# Mutating a minibinder against a Nocardia anti-sigma factor

A helical phenylalanine was the most distinctive residue of the site on the target, an anti-sigma factor from Nocardia. Its ring lay among side chains from two helices of a 64-residue minibinder.

Target sequence, possibly a single domain: MSERVSESVTETTTVAVTVPATPEQLTMLRALAETVLLIADFGLDEVTDIRLALDEIATVLLQDAVPESTISCAFTYREGVLKAVIQAVGRSETEVGAGSFGWHIVQTLTDSVTATRAPFDAAVDGYPTVVEFVWARGELDEQ

Starting binder: SSEEEYIQFRFNETADATKRWLKKHLPGMSKADKEEIKRMITEHMEERFGDMGDELDELLKAVD

Computed backbone of the complex, before any changes:
Amino acid sequence: MSERVSESVTETTTVAVTVPATPEQLTMLRALAETVLLIADFGLDEVTDIRLALDEIATVLLQDAVPESTISCAFTYREGVLKAVIQAVGRSETEVGAGSFGWHIVQTLTDSVTATRAPFDAAVDGYPTVVEFVWARGELDEQ
Amino acid sequence: SSEEEYIQFRFNETADATKRWLKKHLPGMSKADKEEIKRMITEHMEERFGDMGDELDELLKAVD
Repeated sequence: MSERVSESVTETTTVAVTVPATPEQLTMLRALAETVLLIADFGLDEVTDIRLALDEIATVLLQDAVPESTISCAFTYREGVLKAVIQAVGRSETEVGAGSFGWHIVQTLTDSVTATRAPFDAAVDGYPTVVEFVWARGELDEQ
Repeated sequence: SSEEEYIQFRFNETADATKRWLKKHLPGMSKADKEEIKRMITEHMEERFGDMGDELDELLKAVD
């Protein structure tokens, strides 16, 4: 079914990285975000806000990360809308960001953010966790 | 040093975002809410940046 992948997927620029869930690896996530945003011609204030949102999300996820697990981040940019999907494995079933001031920062910096935590998964010894945020640059001139 | 400059830069970014959140939400806070928010901000910044001493004290003035 070669046509399924190429025809059903609109052209999408997706860049992703997976690193060990450690504070040292946040530098790589920040660099990826900056590169994606510069290629998409986002303004400096937007780059700063989006990078900070990613950094806050990653920090929150690292605080609860299962030892020796990974954190991944994938950016998809299409027509002025950036979507970021951050994935990690949490040790607790507590809602992501509950009681954390960092989550208030994320909500201030993004157009929308959602977090979901799947039931305990013995294969990863924890709760698979997904955070997605959206940043829209505003309407592009398509005329 | 460049390491100190980098930590200060990241702190400043986070502090600026914190002030933007405060500007939006302070007008509805009681005195007790402000004390709780100070505690939450302190915990967050210390966990992320360690002992930022005077820099954190300056940020917390924005809650008053």

Beside this residue, Phe101, the target presented His104, Ile105 and Leu109, while another of its helices carried the charged Asp49, Arg51, Asp55 and Glu56. All structures and effects on binding were computed from predictions of the interface, and none was measured. Each design was made from, and compared with, the best so far, termed the reference, which was initially the starting binder.

## E13L, T18V and I41L

In the binder's first helix, Glu13 formed a salt bridge with target Arg51, while Thr18 joined Ile41 of the second helix against target Phe101. With all three mutated, the design was predicted to bind far worse. Val18 and Leu41 still met the ring, but Leu13 rested on target Thr48, and binder Arg48 lost its bridge to target Asp55. Leaving Arg51 without its partner was a plausible cost, although no mutation was tested separately.

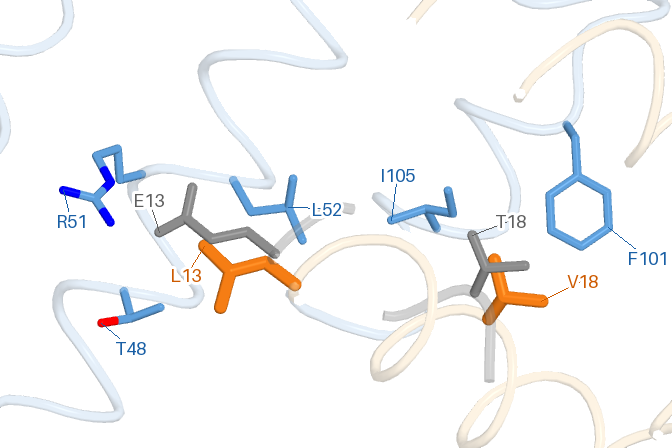
E13L and T18V near target Thr48, Arg51 and Phe101, with old side chains in gray, new ones in orange and target residues in blue. Dashes in these pictures mark polar contacts in a single prediction; the text goes by what most predictions agree on, which may be fewer bonds.

## A17T, W21Y and M40T

Binder Ala17 lay against target Leu109, Trp21 against target Phe101 and His104, and Met40 against Phe101. Predicted affinity decreased when the three were replaced. These contacts persisted, Thr17 also reached target Ile105 and Thr108, and binder Ile37 met Phe101, but Arg48 again parted from target Asp55. The contacts did not single out a cause.

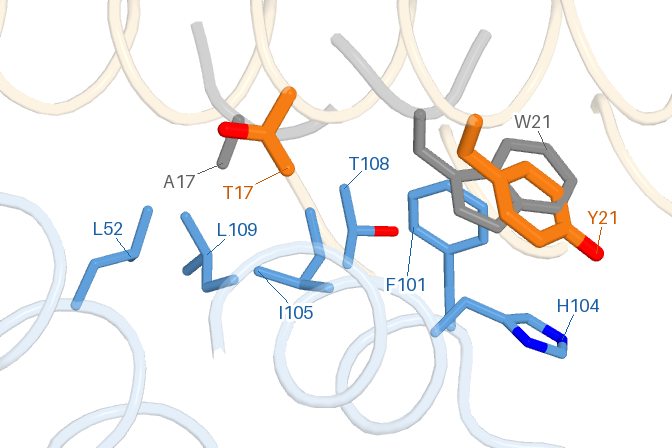
W21Y and A17T beside target Phe101, His104, Ile105 and Leu109.

## E13D and A17E

This design shortened the acid paired with target Arg51 and placed another acid where binder Ala17 touched target Leu109. It ranked far worse, and the binder could not be placed reliably. Aspartate may have fallen short of Arg51, or the new glutamate may have been costly to bury against leucine.

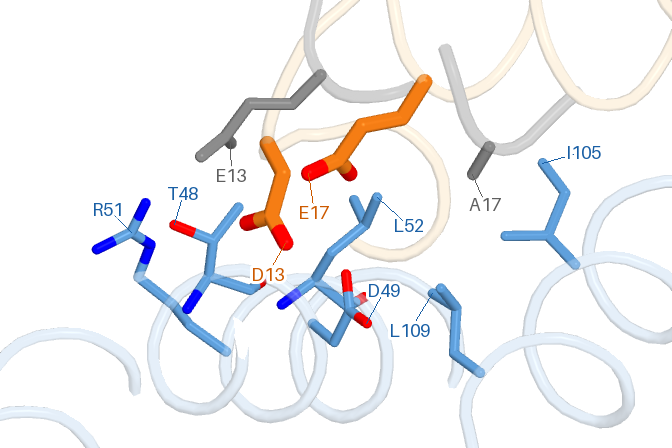
E13D and A17E, laid onto the reference pose, near target Asp49, Arg51 and Leu109.

## T14S

Thr14, in the binder's first helix, only grazed target Leu52, Glu56 and Ile105. Removing its methyl group was predicted to diminish binding. Ser14 no longer reached Ile105, and binder Arg48 lost target Asp55, although Glu13 gained a salt bridge to target Arg30 and Trp21 a hydrogen bond to target Thr108. These mixed shifts offered no clear explanation.

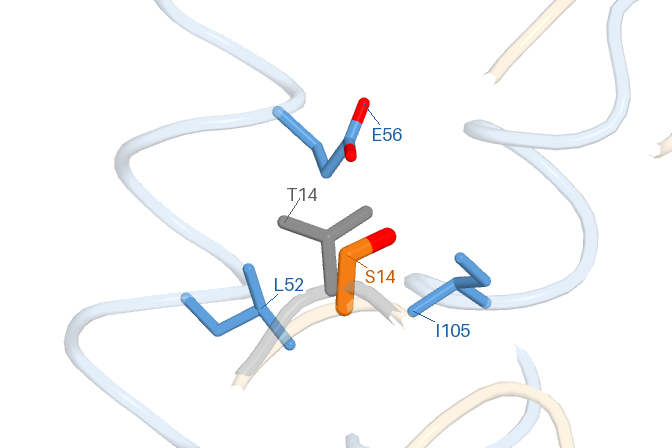
T14S with target Leu52, Glu56 and Ile105.

## R48Y

From the binder's second helix, Arg48 paired with target Asp55 and Glu56 and leaned on Thr59. With tyrosine in its place, predicted affinity was much lower. The ring kept the Thr59 contact but could form no salt bridge, suggesting that this acidic patch favored a positive partner.

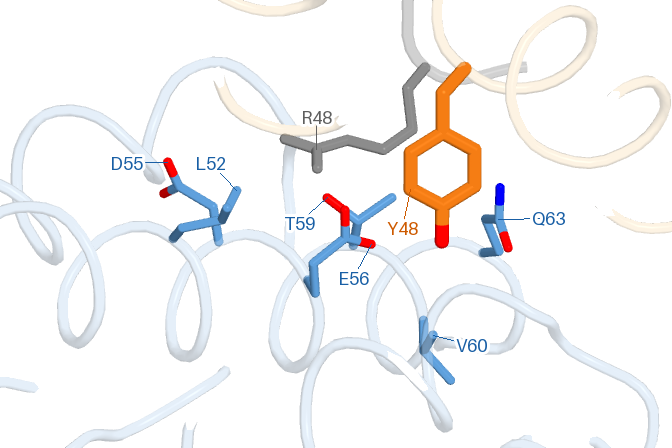
R48Y facing target Asp55, Glu56 and Thr59.

## T18I and W21Y

Binder Thr18 and Trp21 both bordered target Phe101, and Trp21 also touched target His104. Mutating them to isoleucine and tyrosine left predicted binding essentially unchanged, so the reference was retained. Ile18 and binder His44 now reached target Ile105, Tyr21 added target Thr108, and binder Ile37 met Phe101. Either the extra packing contributed little or the two mutations offset each other.

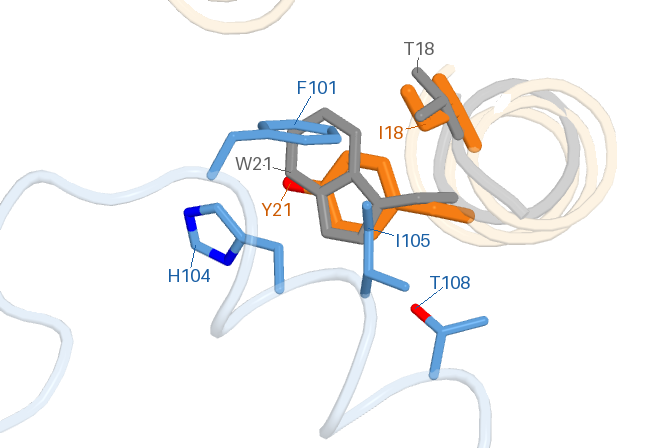
W21Y and T18I among target Phe101, His104, Ile105 and Thr108.

## R10Q, W21S and E47S

Binder Arg10 sat near the like charge of target Arg30, Trp21 covered target Phe101 and His104, and Glu47 hydrogen-bonded to target Gln63. The triple mutant was predicted to bind much worse and had no dependable pose. Losing the aromatic ring probably outweighed any relief of repulsion, but the other mutations could also have contributed.

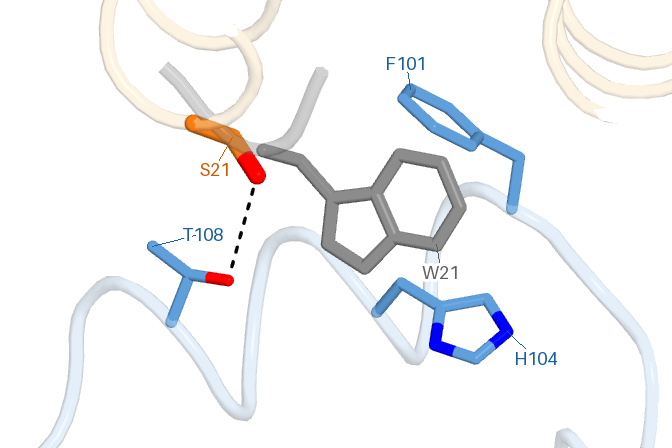
W21S opposite target Phe101, His104 and Thr108.

## T14Y

Tyrosine replaced binder Thr14, which had made only glancing contact with target Leu52, Glu56 and Ile105. Predicted affinity decreased sharply. Tyr14 settled against Leu52 and binder Trp21 gained Ile105, so the contacts alone did not explain the result. The ring may have been too bulky for this position.

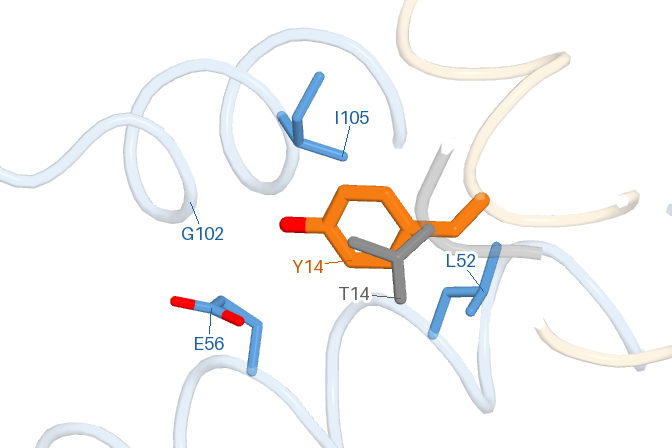
T14Y near target Leu52, Glu56 and Ile105.

## R10E, I41Y and H44Y

The charge of binder Arg10 was reversed near target Arg30, and tyrosines replaced Ile41 and His44, both in contact with target Phe101. His44 had also touched target Gly102 and hydrogen-bonded to Glu56. The design ranked far worse, and its placement was uncertain. Two larger rings may have crowded Phe101, while the charge reversal could not be judged separately.

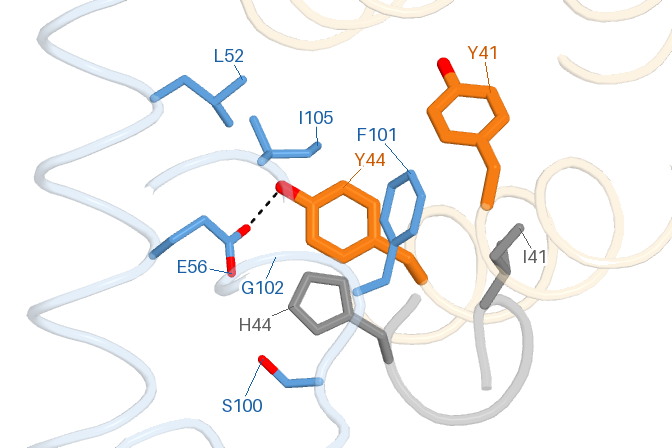
H44Y and I41Y around target Glu56, Phe101 and Gly102.

## W21H

Histidine was substituted for binder Trp21, whose indole rested on target Phe101 and His104. This mutation was predicted to diminish binding greatly. Yet His21 kept both neighbors and hydrogen-bonded to target Thr108, and binder Ile37 reached Phe101. A small, polar ring probably covered this surface too poorly for a hydrogen bond to compensate.

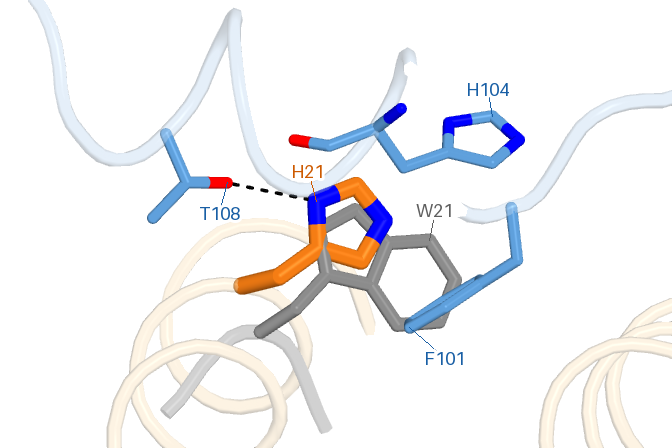
W21H with target Phe101, His104 and Thr108.

## Y6S

Near the binder's amino terminus, Tyr6 formed a hydrogen bond with target Arg30. The serine variant ranked about level with the reference and was not carried forward. Ser6 made no lasting contact with the target, which implied that the hydrogen bond added little.

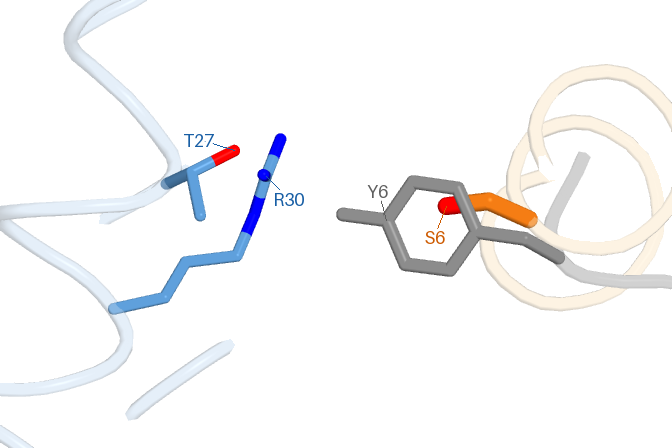
Y6S beside target Thr27 and Arg30.

## T18S and H44D

Binder Thr18 and His44 both touched target Phe101, with His44 also engaging target Gly102 and Glu56. Serine and aspartate at these positions gave a far lower predicted affinity. No trustworthy pose emerged. Asp44 may have repelled Glu56, and both smaller side chains would have offered Phe101 less surface.

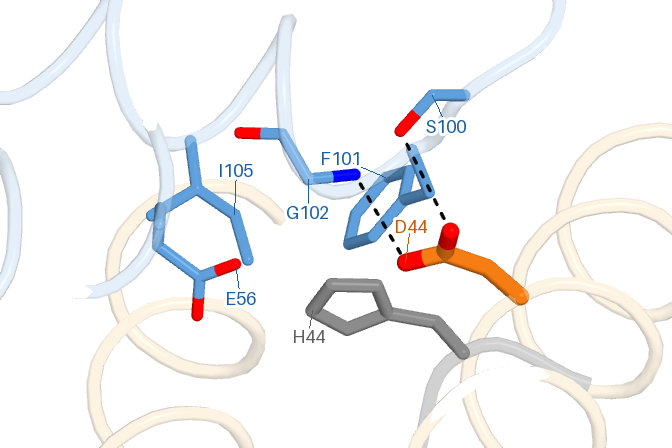
H44D near target Glu56, Phe101 and Gly102.

## T14S and W21F

Serine again replaced binder Thr14, at the edge of target Leu52, Glu56 and Ile105, while phenylalanine replaced Trp21 on target Phe101 and His104. This design was predicted to bind better and became the reference. Both positions kept their neighbors, binder Ile37 met Phe101, and Arg48 lost target Asp55, so that bridge appeared dispensable. Because T14S alone had ranked worse, the gain pointed to W21F, at least alongside Ser14. A compact, wholly nonpolar ring may have suited the patch better than indole or imidazole.

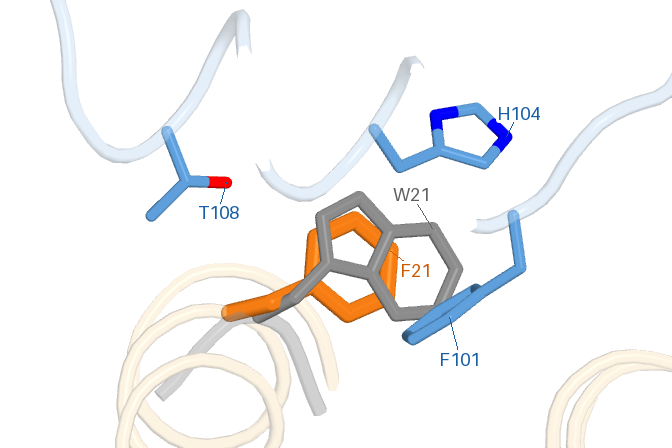
W21F against target Phe101, His104 and Thr108.

## R20K

Arg20, on the binder's first helix, formed a salt bridge with target Asp49. Exchanging it for lysine increased predicted affinity, and the mutation was carried forward. Lys20 made the same bridge, leaving the gain unexplained by contacts, although its slimmer end group may have fitted more easily.

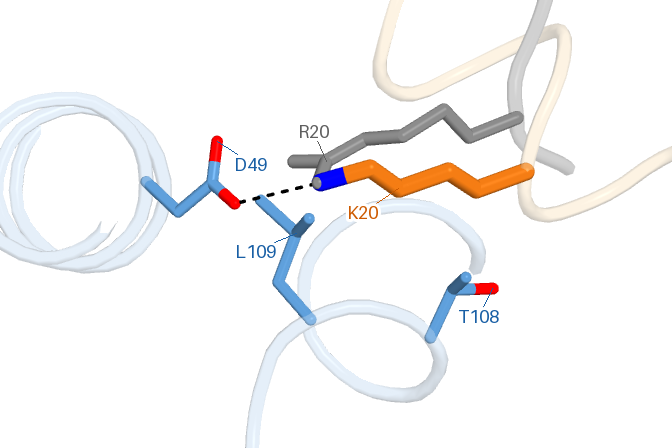
R20K with target Asp49, Thr108 and Leu109.

## E13I, S14L and K20Y

In the reference, binder Glu13 touched target Thr48 and paired with Arg51, Ser14 brushed target Leu52 and Ile105, and Lys20 paired with target Asp49. With more hydrophobic residues at all three positions, the design ranked far worse. Its pose was unresolved. The removal of both charges was a likely cause, as was added bulk at position 14.

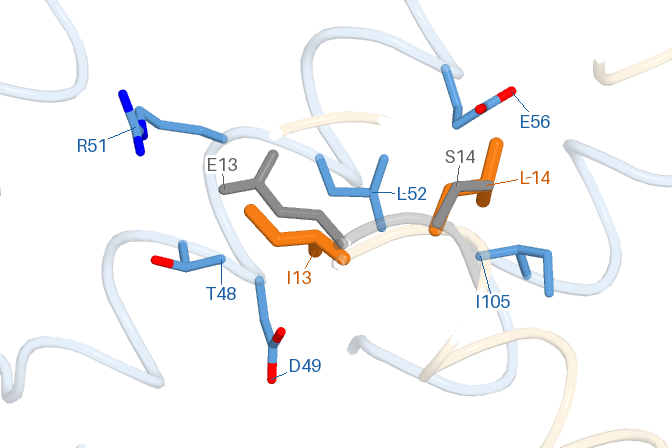
E13I and S14L near target Thr48, Arg51, Leu52 and Ile105.

## D16N, E46F and F49Y

Asp16 in the binder's first helix, and Glu46 and Phe49 in its second, had no persistent contact with the target. Mutating them together was predicted to boost binding, and all three mutations entered the reference. Only Tyr49 approached the target, lightly touching Leu52 and Glu56. Its hydroxyl may have helped, as may the removal of two negative charges from a binder facing an acidic site, but neither effect was isolated.

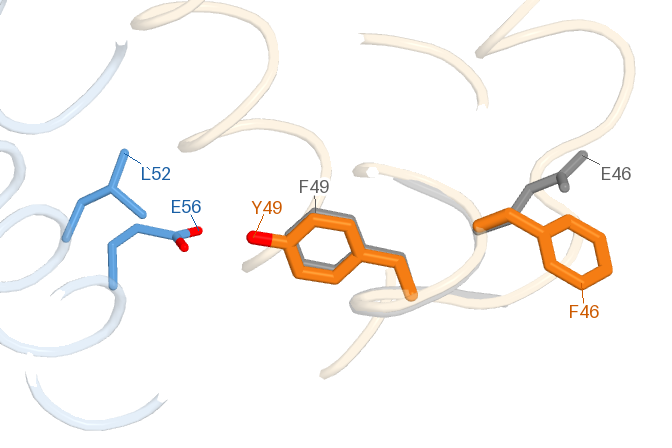
F49Y and E46F with target Leu52 and Glu56.

## T18I and R48K

Binder Thr18 lay on target Phe101, while Arg48 bridged to target Glu56 and rested on Thr59. With isoleucine and lysine substituted, predicted affinity was much lower, and the reference stood. Ile18 added target Ile105 and Lys48 kept the bridge, but the Thr59 contact disappeared, as did the hydrogen bond from binder Glu47 to target Gln63. Since T18I had been tolerated alongside W21Y, the shorter reach of lysine was the likelier cause, though an unproven one.

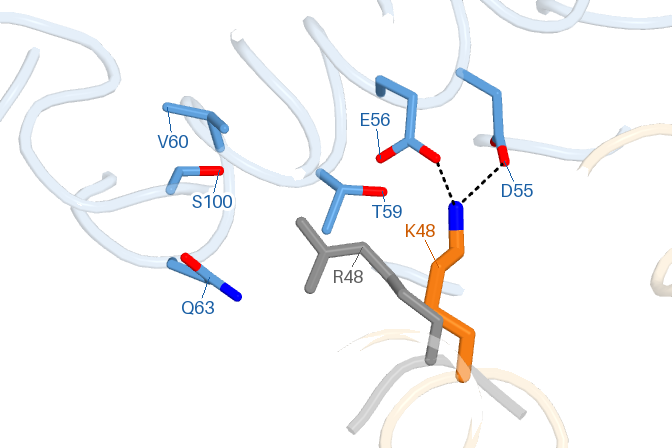
R48K facing target Glu56, Thr59 and Gln63.

## The combination of T14S, D16N, R20K, W21F, E46F and F49Y

The best design overall carried these six mutations. It was predicted to bind far better than the starting binder, and its interface was modelled with confidence.

Final binder: SSEEEYIQFRFNESANATKKFLKKHLPGMSKADKEEIKRMITEHMFERYGDMGDELDELLKAVD

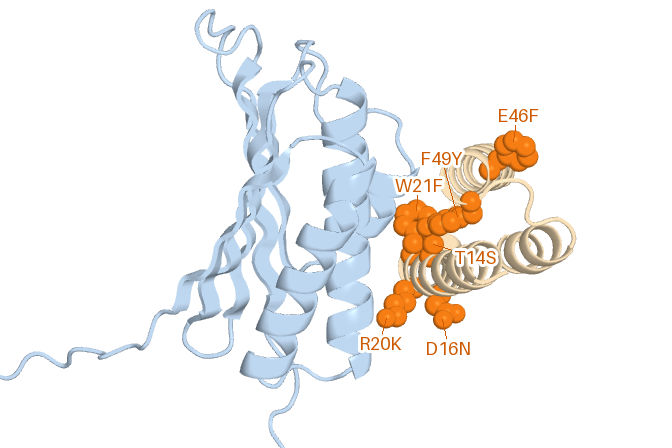
The whole final complex, with the target in pale blue, the binder in pale orange and side chains that differ from the start as orange spheres.

The predictions favored a largely nonpolar enclosure for target Phe101, formed by binder Thr18, Phe21, Ile37, Met40, Ile41 and His44, with phenylalanine the preferred ring at position 21. Nearby, they favored small side chains at binder positions 14 and 17, and a histidine at 44 that could also hydrogen-bond to target Glu56, although positions 17 and 44 were varied only in combinations.

Around this core, the favored designs kept complementary charges: binder Glu13 for target Arg51, Lys20 for target Asp49, and Arg48 for target Glu56. Binder Arg10 also paired with target Asp55 in the final model, and Glu47 hydrogen-bonded to target Gln63, whereas Tyr6 appeared replaceable. The predictions disfavored small or strongly polar residues at binder position 21, bulk at 14, and designs that replaced Glu13, His44 or Arg48. Additional contacts alone were a poor guide to higher predicted affinity.